# Designing a minibinder for a plasmid stabilization protein

A phenylalanine on a strand stands out in this mostly helical site on the target, a plasmid stabilization protein from Sorangium cellulosum.

Target sequence: MGRRVRFRREFARDLRDQVRWLQENRGIEWVERLRTGLDEAIELVARFPGLGPAEAKHDGDQTVVRKILLRKLPFVVWYLVDAADPGSDIWLLRLFHARQERPPAEAGLPARRRRKR

Starting binder sequence: MTLEEKMEKVWEKIKNRKPKNYKLFDAKAAFEILLEKVEKGKKPSQEEIDKALELGKYLEYELVIKPEME

Computed backbone of the complex, before any changes:
């Protein structure tokens, strides 16, 4: 089957914040729309991990922070993937509203692998 | 048993259980936020009542019952 989809603490916090905002300001039906849109986007990313535009990478590294816009919703997901390694996991990094200011995408990259100190 | 009492009973079982995937995390967050609304005395819509009950059953099964079988 495809890659596992995992999520970072920052993504969890972002998701909780968006769920609260939607429930308080738009209604519970919009929380369900976010869930469905997120599921669809993640399924697409799992099938085509290189689909999203690159936002950040280390030089010479195949692990890339990419983004995908949810269908018909004003939300962007940042994810981390090594598209060249079909066994690697996909990490959900952040969930932003499309108009939200974003931190530098480089913060989502893993620390460089061990090297001589 | 009121909706609030039902939700509080579920919440006591799941509040310290860590969701292992984003779908469970999303469901737990949605349930907690609905419970907060009810605890503040705000009247939930019928859709919110139905969702709260649905989420409660799902979360109890996935976070409590199912892990004990594996």
């Amino acid at each position: 089957m495809g890659r596992r989809v995992r999520f970072r603490r920052e993504f969890a916090r972002d998701l909780r914040d968006q769920v609260r905002w939607l429930q308080e300001n738009r209604g519970i039906e919009w929380v369900e729309r976010l869930r469905t849109g997120l599921d669809e986007a993640i399924e697409l990313v799992a099938r085509f991990p290189g689909l999203g535009p690159a936002e950040a990478k280390h030089d010479g590294d195949q692990t890339v922070v990419r983004k995908i816009l949810l269908r018909k919703l004003p939300f962007v997901v940042w994810y981390l993937v090594d598209a060249a390694d079909p066994g690697s996991d996909i990490w959900l990094l952040r969930l932003f509203h499309a108009r939200q200011e974003r931190p530098p995408a480089e913060a989502g990259l893993p620390a460089r692998r061990r090297r001589k100190r | 048993m009121t909706l609030e009492e039902k939700m509080e009973k579920v919440w006591e079982k799941i509040k310290n259980r860590k969701p292992k995937n984003y779908k469970l995390f999303d469901a737990k967050a949605a349930f907690e936020i609905l419970l907060e609304k009810v605890e503040k005395g705000k009247k939930p819509s019928q859709e919110e009542i139905d969702k709260a009950l649905e989420l409660g059953k799902y979360l109890e099964y996935e976070l409590v019952i199912k892990p004990e079988m594996e």

The 70-residue binder meets the target through its second and third helices. Each candidate makes one substitution in the best design so far and is compared with it. All structures and binding effects here are computed predictions, not laboratory measurements.

## 1. Position 47

Is E to K at position 47 worth pursuing for binding?

Prediction: Yes, modelled binding is far better, and the substitution is kept. On binder helix 3, E47 rests against target I28 but lies near the negatively charged target E29. K47 contacts both, probably replacing repulsion with attraction.

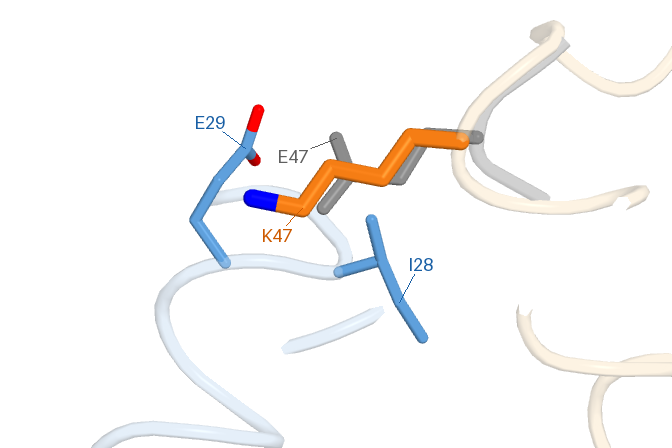
E to K at position 47, with the old side chain gray, the new one orange, and target I28 and E29 blue. Throughout, dashed lines are the polar contacts of just the one model drawn; the description keeps to bonds found in a majority of the models.

## 2. Position 30

Is A to L at position 30 tolerated without loss of predicted affinity?

Prediction: Yes, it even improves, so leucine stays. On binder helix 2, A30 only grazes target V19, Q23 and V31. L30 settles against target V19, I28 and V31, apparently filling a hydrophobic gap.

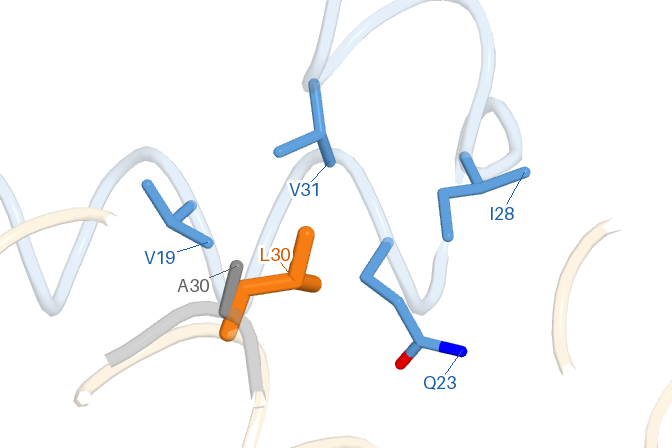
A to L at position 30, with target V19, Q23, I28 and V31.

## 3. Position 30

What would you expect L to K at position 30 to do to binding?

Prediction: Probably weaken it greatly. Binder L30 lies against target V19, I28 and V31, whereas the lysine candidate cannot be placed reliably. Burying a charge in this nonpolar patch is the likely problem.

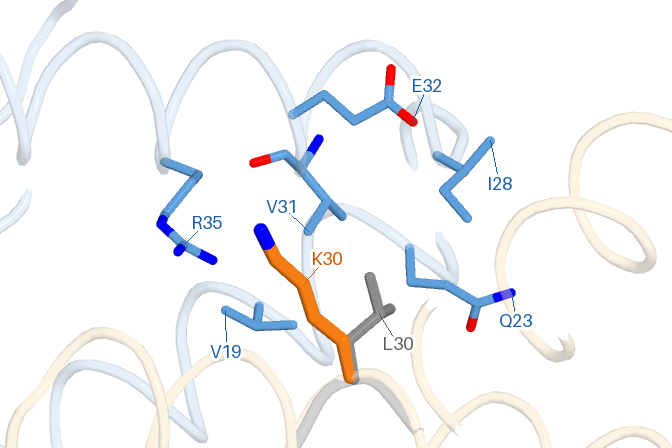
L to K at position 30, overlaid on the earlier pose near target V19, I28 and V31.

## 4. Position 36

Is E to T at position 36 worth pursuing?

Prediction: No, modelled binding is worse. On binder helix 2, E36 forms salt bridges with target R16 and R20. The short, neutral threonine makes no lasting target contact, which may explain the decline.

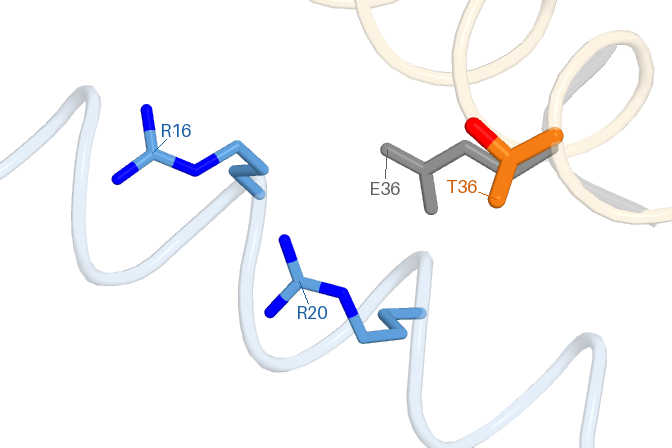
E to T at position 36, with target R16 and R20.

## 5. Position 25

Does predicted affinity survive F to D at position 25?

Prediction: No, it falls sharply. On binder helix 2, F25 nestles against target F7, A12 and R16. With aspartate, no dependable binding arrangement emerges, suggesting that a small, charged group cannot replace the ring's broad surface.

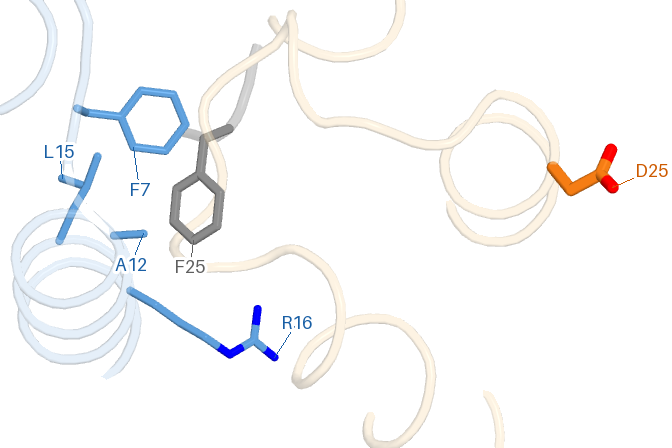
F to D at position 25, overlaid on the earlier pose near target F7, A12, L15 and R16.

## 6. Position 36

How would you expect E to L at position 36 to affect binding?

Prediction: It probably weakens it greatly. Leucine gives up the salt bridges to target R16 and R20 and finds no stable contact instead. The contacts do not explain why the penalty exceeds threonine's.

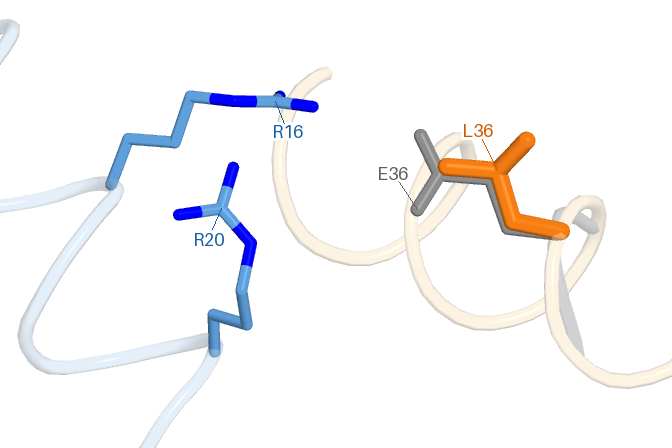
E to L at position 36, with target R16 and R20.

## 7. Position 36

Is E to D at position 36 worth pursuing for binding?

Prediction: No, computed binding is worse. Aspartate keeps the charge, but the bridges to target R16 and R20 dwindle to a faint touch on R20. It is one carbon shorter, so reach seems to matter in this design.

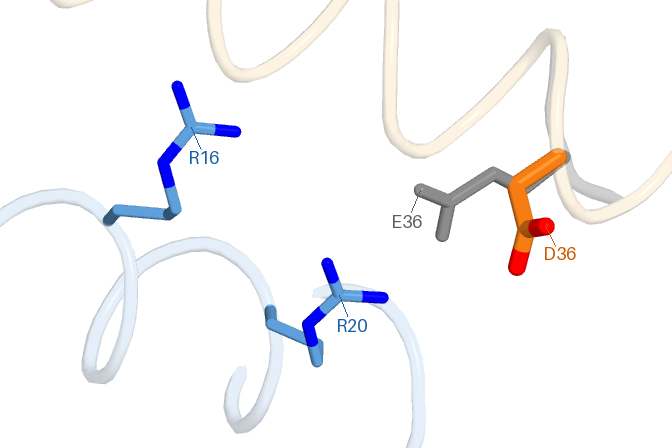
E to D at position 36, with target R16 and R20.

## 8. Position 22

Is Y to F at position 22 tolerated without loss of predicted affinity?

Prediction: No, the loss is large. On binder helix 2, Y22 hydrogen-bonds to target D39 and contacts target I42 and L92. Phenylalanine touches target F7, F11, L38, D39 and I42 but lacks the hydroxyl for that bond. Binder F25, I33 and L34 also lose contacts, so the bond may help seat the helix.

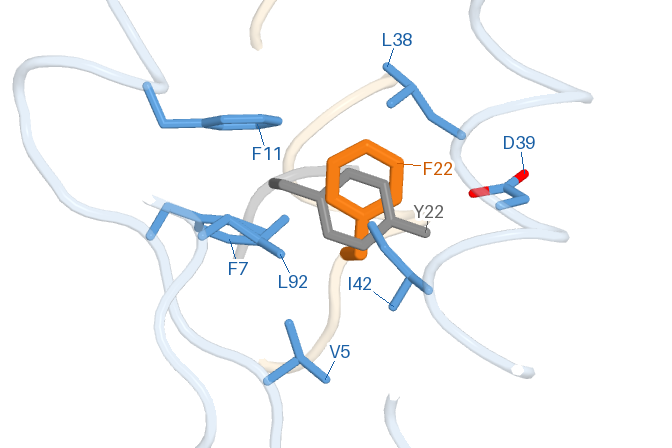
Y to F at position 22, with target residues including F7, D39, I42 and L92.

## 9. Position 29

What, if anything, should A to V at position 29 do to binding?

Prediction: Probably weaken it. On binder helix 2, A29 touches target R16. Valine also reaches target V19, but binder F25 loses target R16 and binder K51 loses target I28. The branched side chain may disturb the fit.

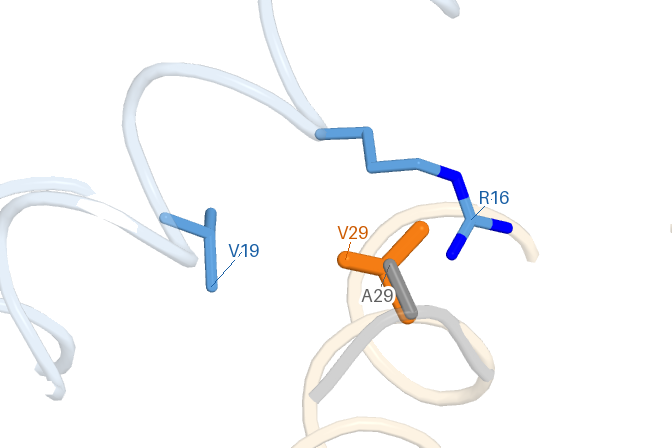
A to V at position 29, with target R16 and V19.

## 10. Position 20

Is K to I at position 20 worth pursuing?

Prediction: No, modelled binding is far worse. This binder loop position only brushes target F7 with either side chain, so the contacts leave the result unexplained.

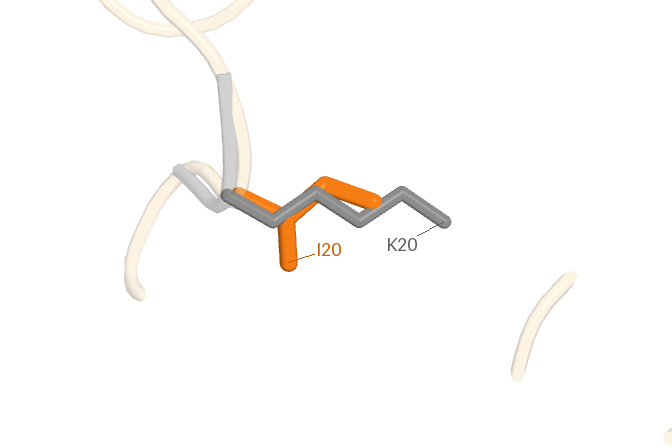
K to I at position 20, with no target residue near enough to show.

## 11. Position 26

Does predicted affinity survive D to F at position 26?

Prediction: Yes, it even rises, and phenylalanine is carried forward. On binder helix 2, D26 touches target L15 and forms a salt bridge with target R35. F26 spreads across target L15, V19, V31, L34 and R35. Covering this largely hydrophobic surface appears to outweigh the lost charge pair.

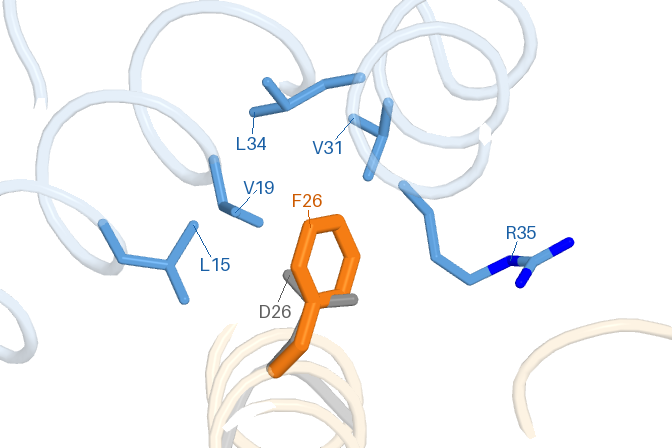
D to F at position 26, with target L15, V19, V31, L34 and R35.

## 12. Position 20

What would you expect K to L at position 20 to do to binding?

Prediction: Probably nothing much, so lysine stays. Both side chains scarcely reach target F7. The contacts do not reveal why leucine is tolerated here when isoleucine is costly in the earlier design.

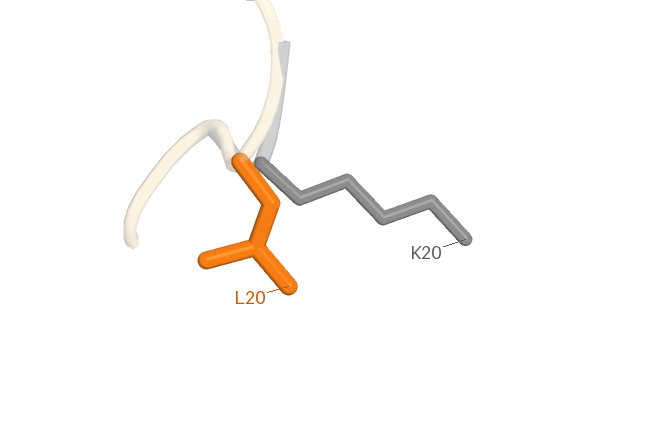
K to L at position 20, with no target residue near enough to show.

## 13. Position 26

Is F to I at position 26 worth pursuing for binding?

Prediction: No, computed binding is worse. Isoleucine keeps target L15 and R35 but misses V19, V31 and L34, and binder K47 loses its salt bridge to target E29. Hydrophobicity alone seems insufficient without the ring's reach.

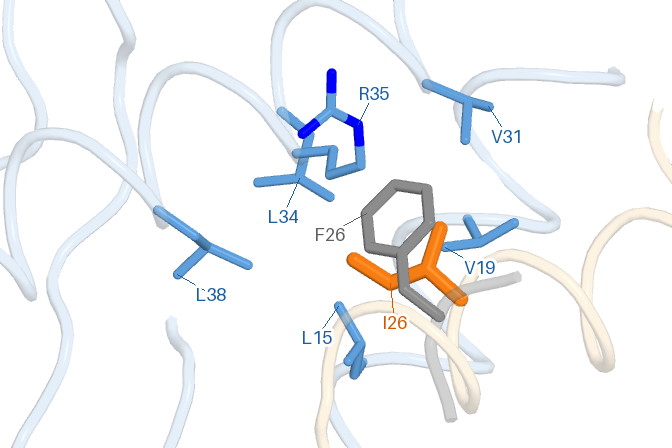
F to I at position 26, with target L15, V19, V31, L34, R35 and L38.

## 14. Position 32

Is E to L at position 32 tolerated without loss of predicted affinity?

Prediction: Yes, it is about unchanged, and glutamate is retained. On binder helix 2, E32 by now only skims target R16, and leucine makes no persistent contact, so little seems at stake.

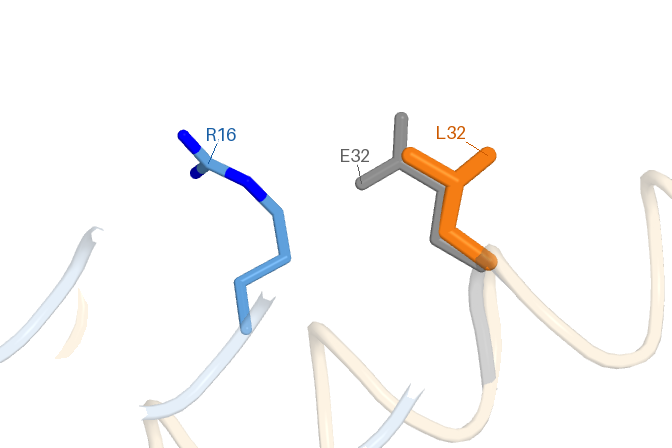
E to L at position 32, with target R16.

## 15. Position 25

How would you expect F to Y at position 25 to affect binding?

Prediction: Probably hardly at all, so phenylalanine stays. Both rings contact target F7, A12 and L15. Tyrosine trades packing against target R16 for hydrogen bonds to it and to the target A12 backbone. These may merely repay the cost of stripping water from the hydroxyl.

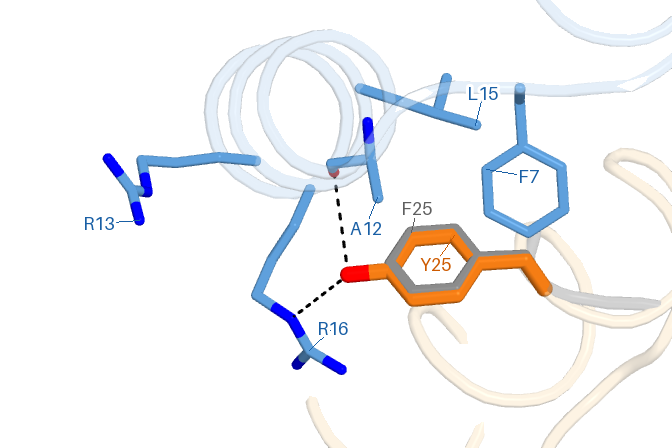
F to Y at position 25, with target F7, A12, R13, L15 and R16.

## 16. Position 36

With binder F26 now present, is E to D at position 36 worth pursuing?

Prediction: Not for binding, which is modelled as about the same, so glutamate stays. Binder E36 now bridges only to target R20, and aspartate holds no steady contact. With the target R16 bridge already absent, shortening the side chain may cost less than in candidate 7.

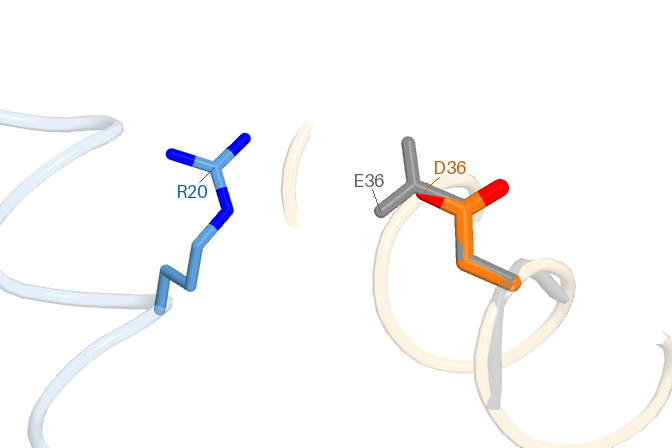
E to D at position 36, with target R20.

## The best design overall

Candidate 11 ranks best, with a confidently modelled interface and far better predicted binding than the start. It combines E to K at position 47, A to L at position 30 and D to F at position 26.

Final binder sequence: MTLEEKMEKVWEKIKNRKPKNYKLFFAKALFEILLEKVEKGKKPSQKEIDKALELGKYLEYELVIKPEME

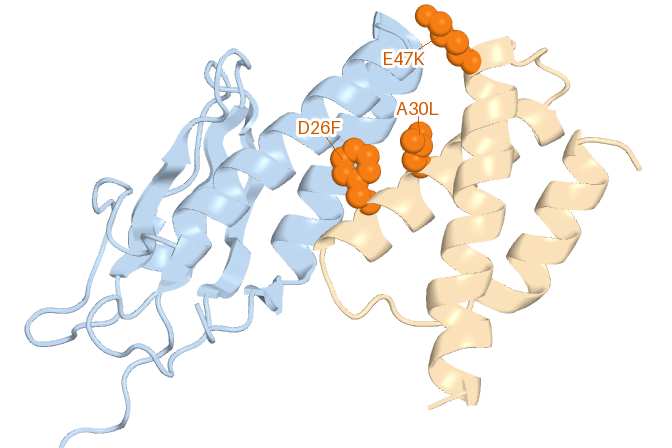
The final complex, with the target pale blue, the binder pale orange and side chains that differ from the start as orange spheres.

## What this target wants

The predictions favor a hydrophobic face on binder helix 2: phenylalanine or tyrosine at 25, phenylalanine at 26 and leucine at 30, covering the target surface around F7, L15, V19 and V31. Binder I33 and L34 extend this face, though neither is varied.

They also favor matched polar partners: binder Y22 with its hydroxyl on target D39, binder K47 opposite target E29, and binder E36 reaching target R20. Binder E48 and K51, also unvaried, pair with target Q23 and E32 respectively.

On the binder, the predictions argue against aspartate at 25, lysine at 30, glutamate at 47, valine at 29, isoleucine at 20 or 26, threonine or leucine at 36, and removing the hydroxyl at 22.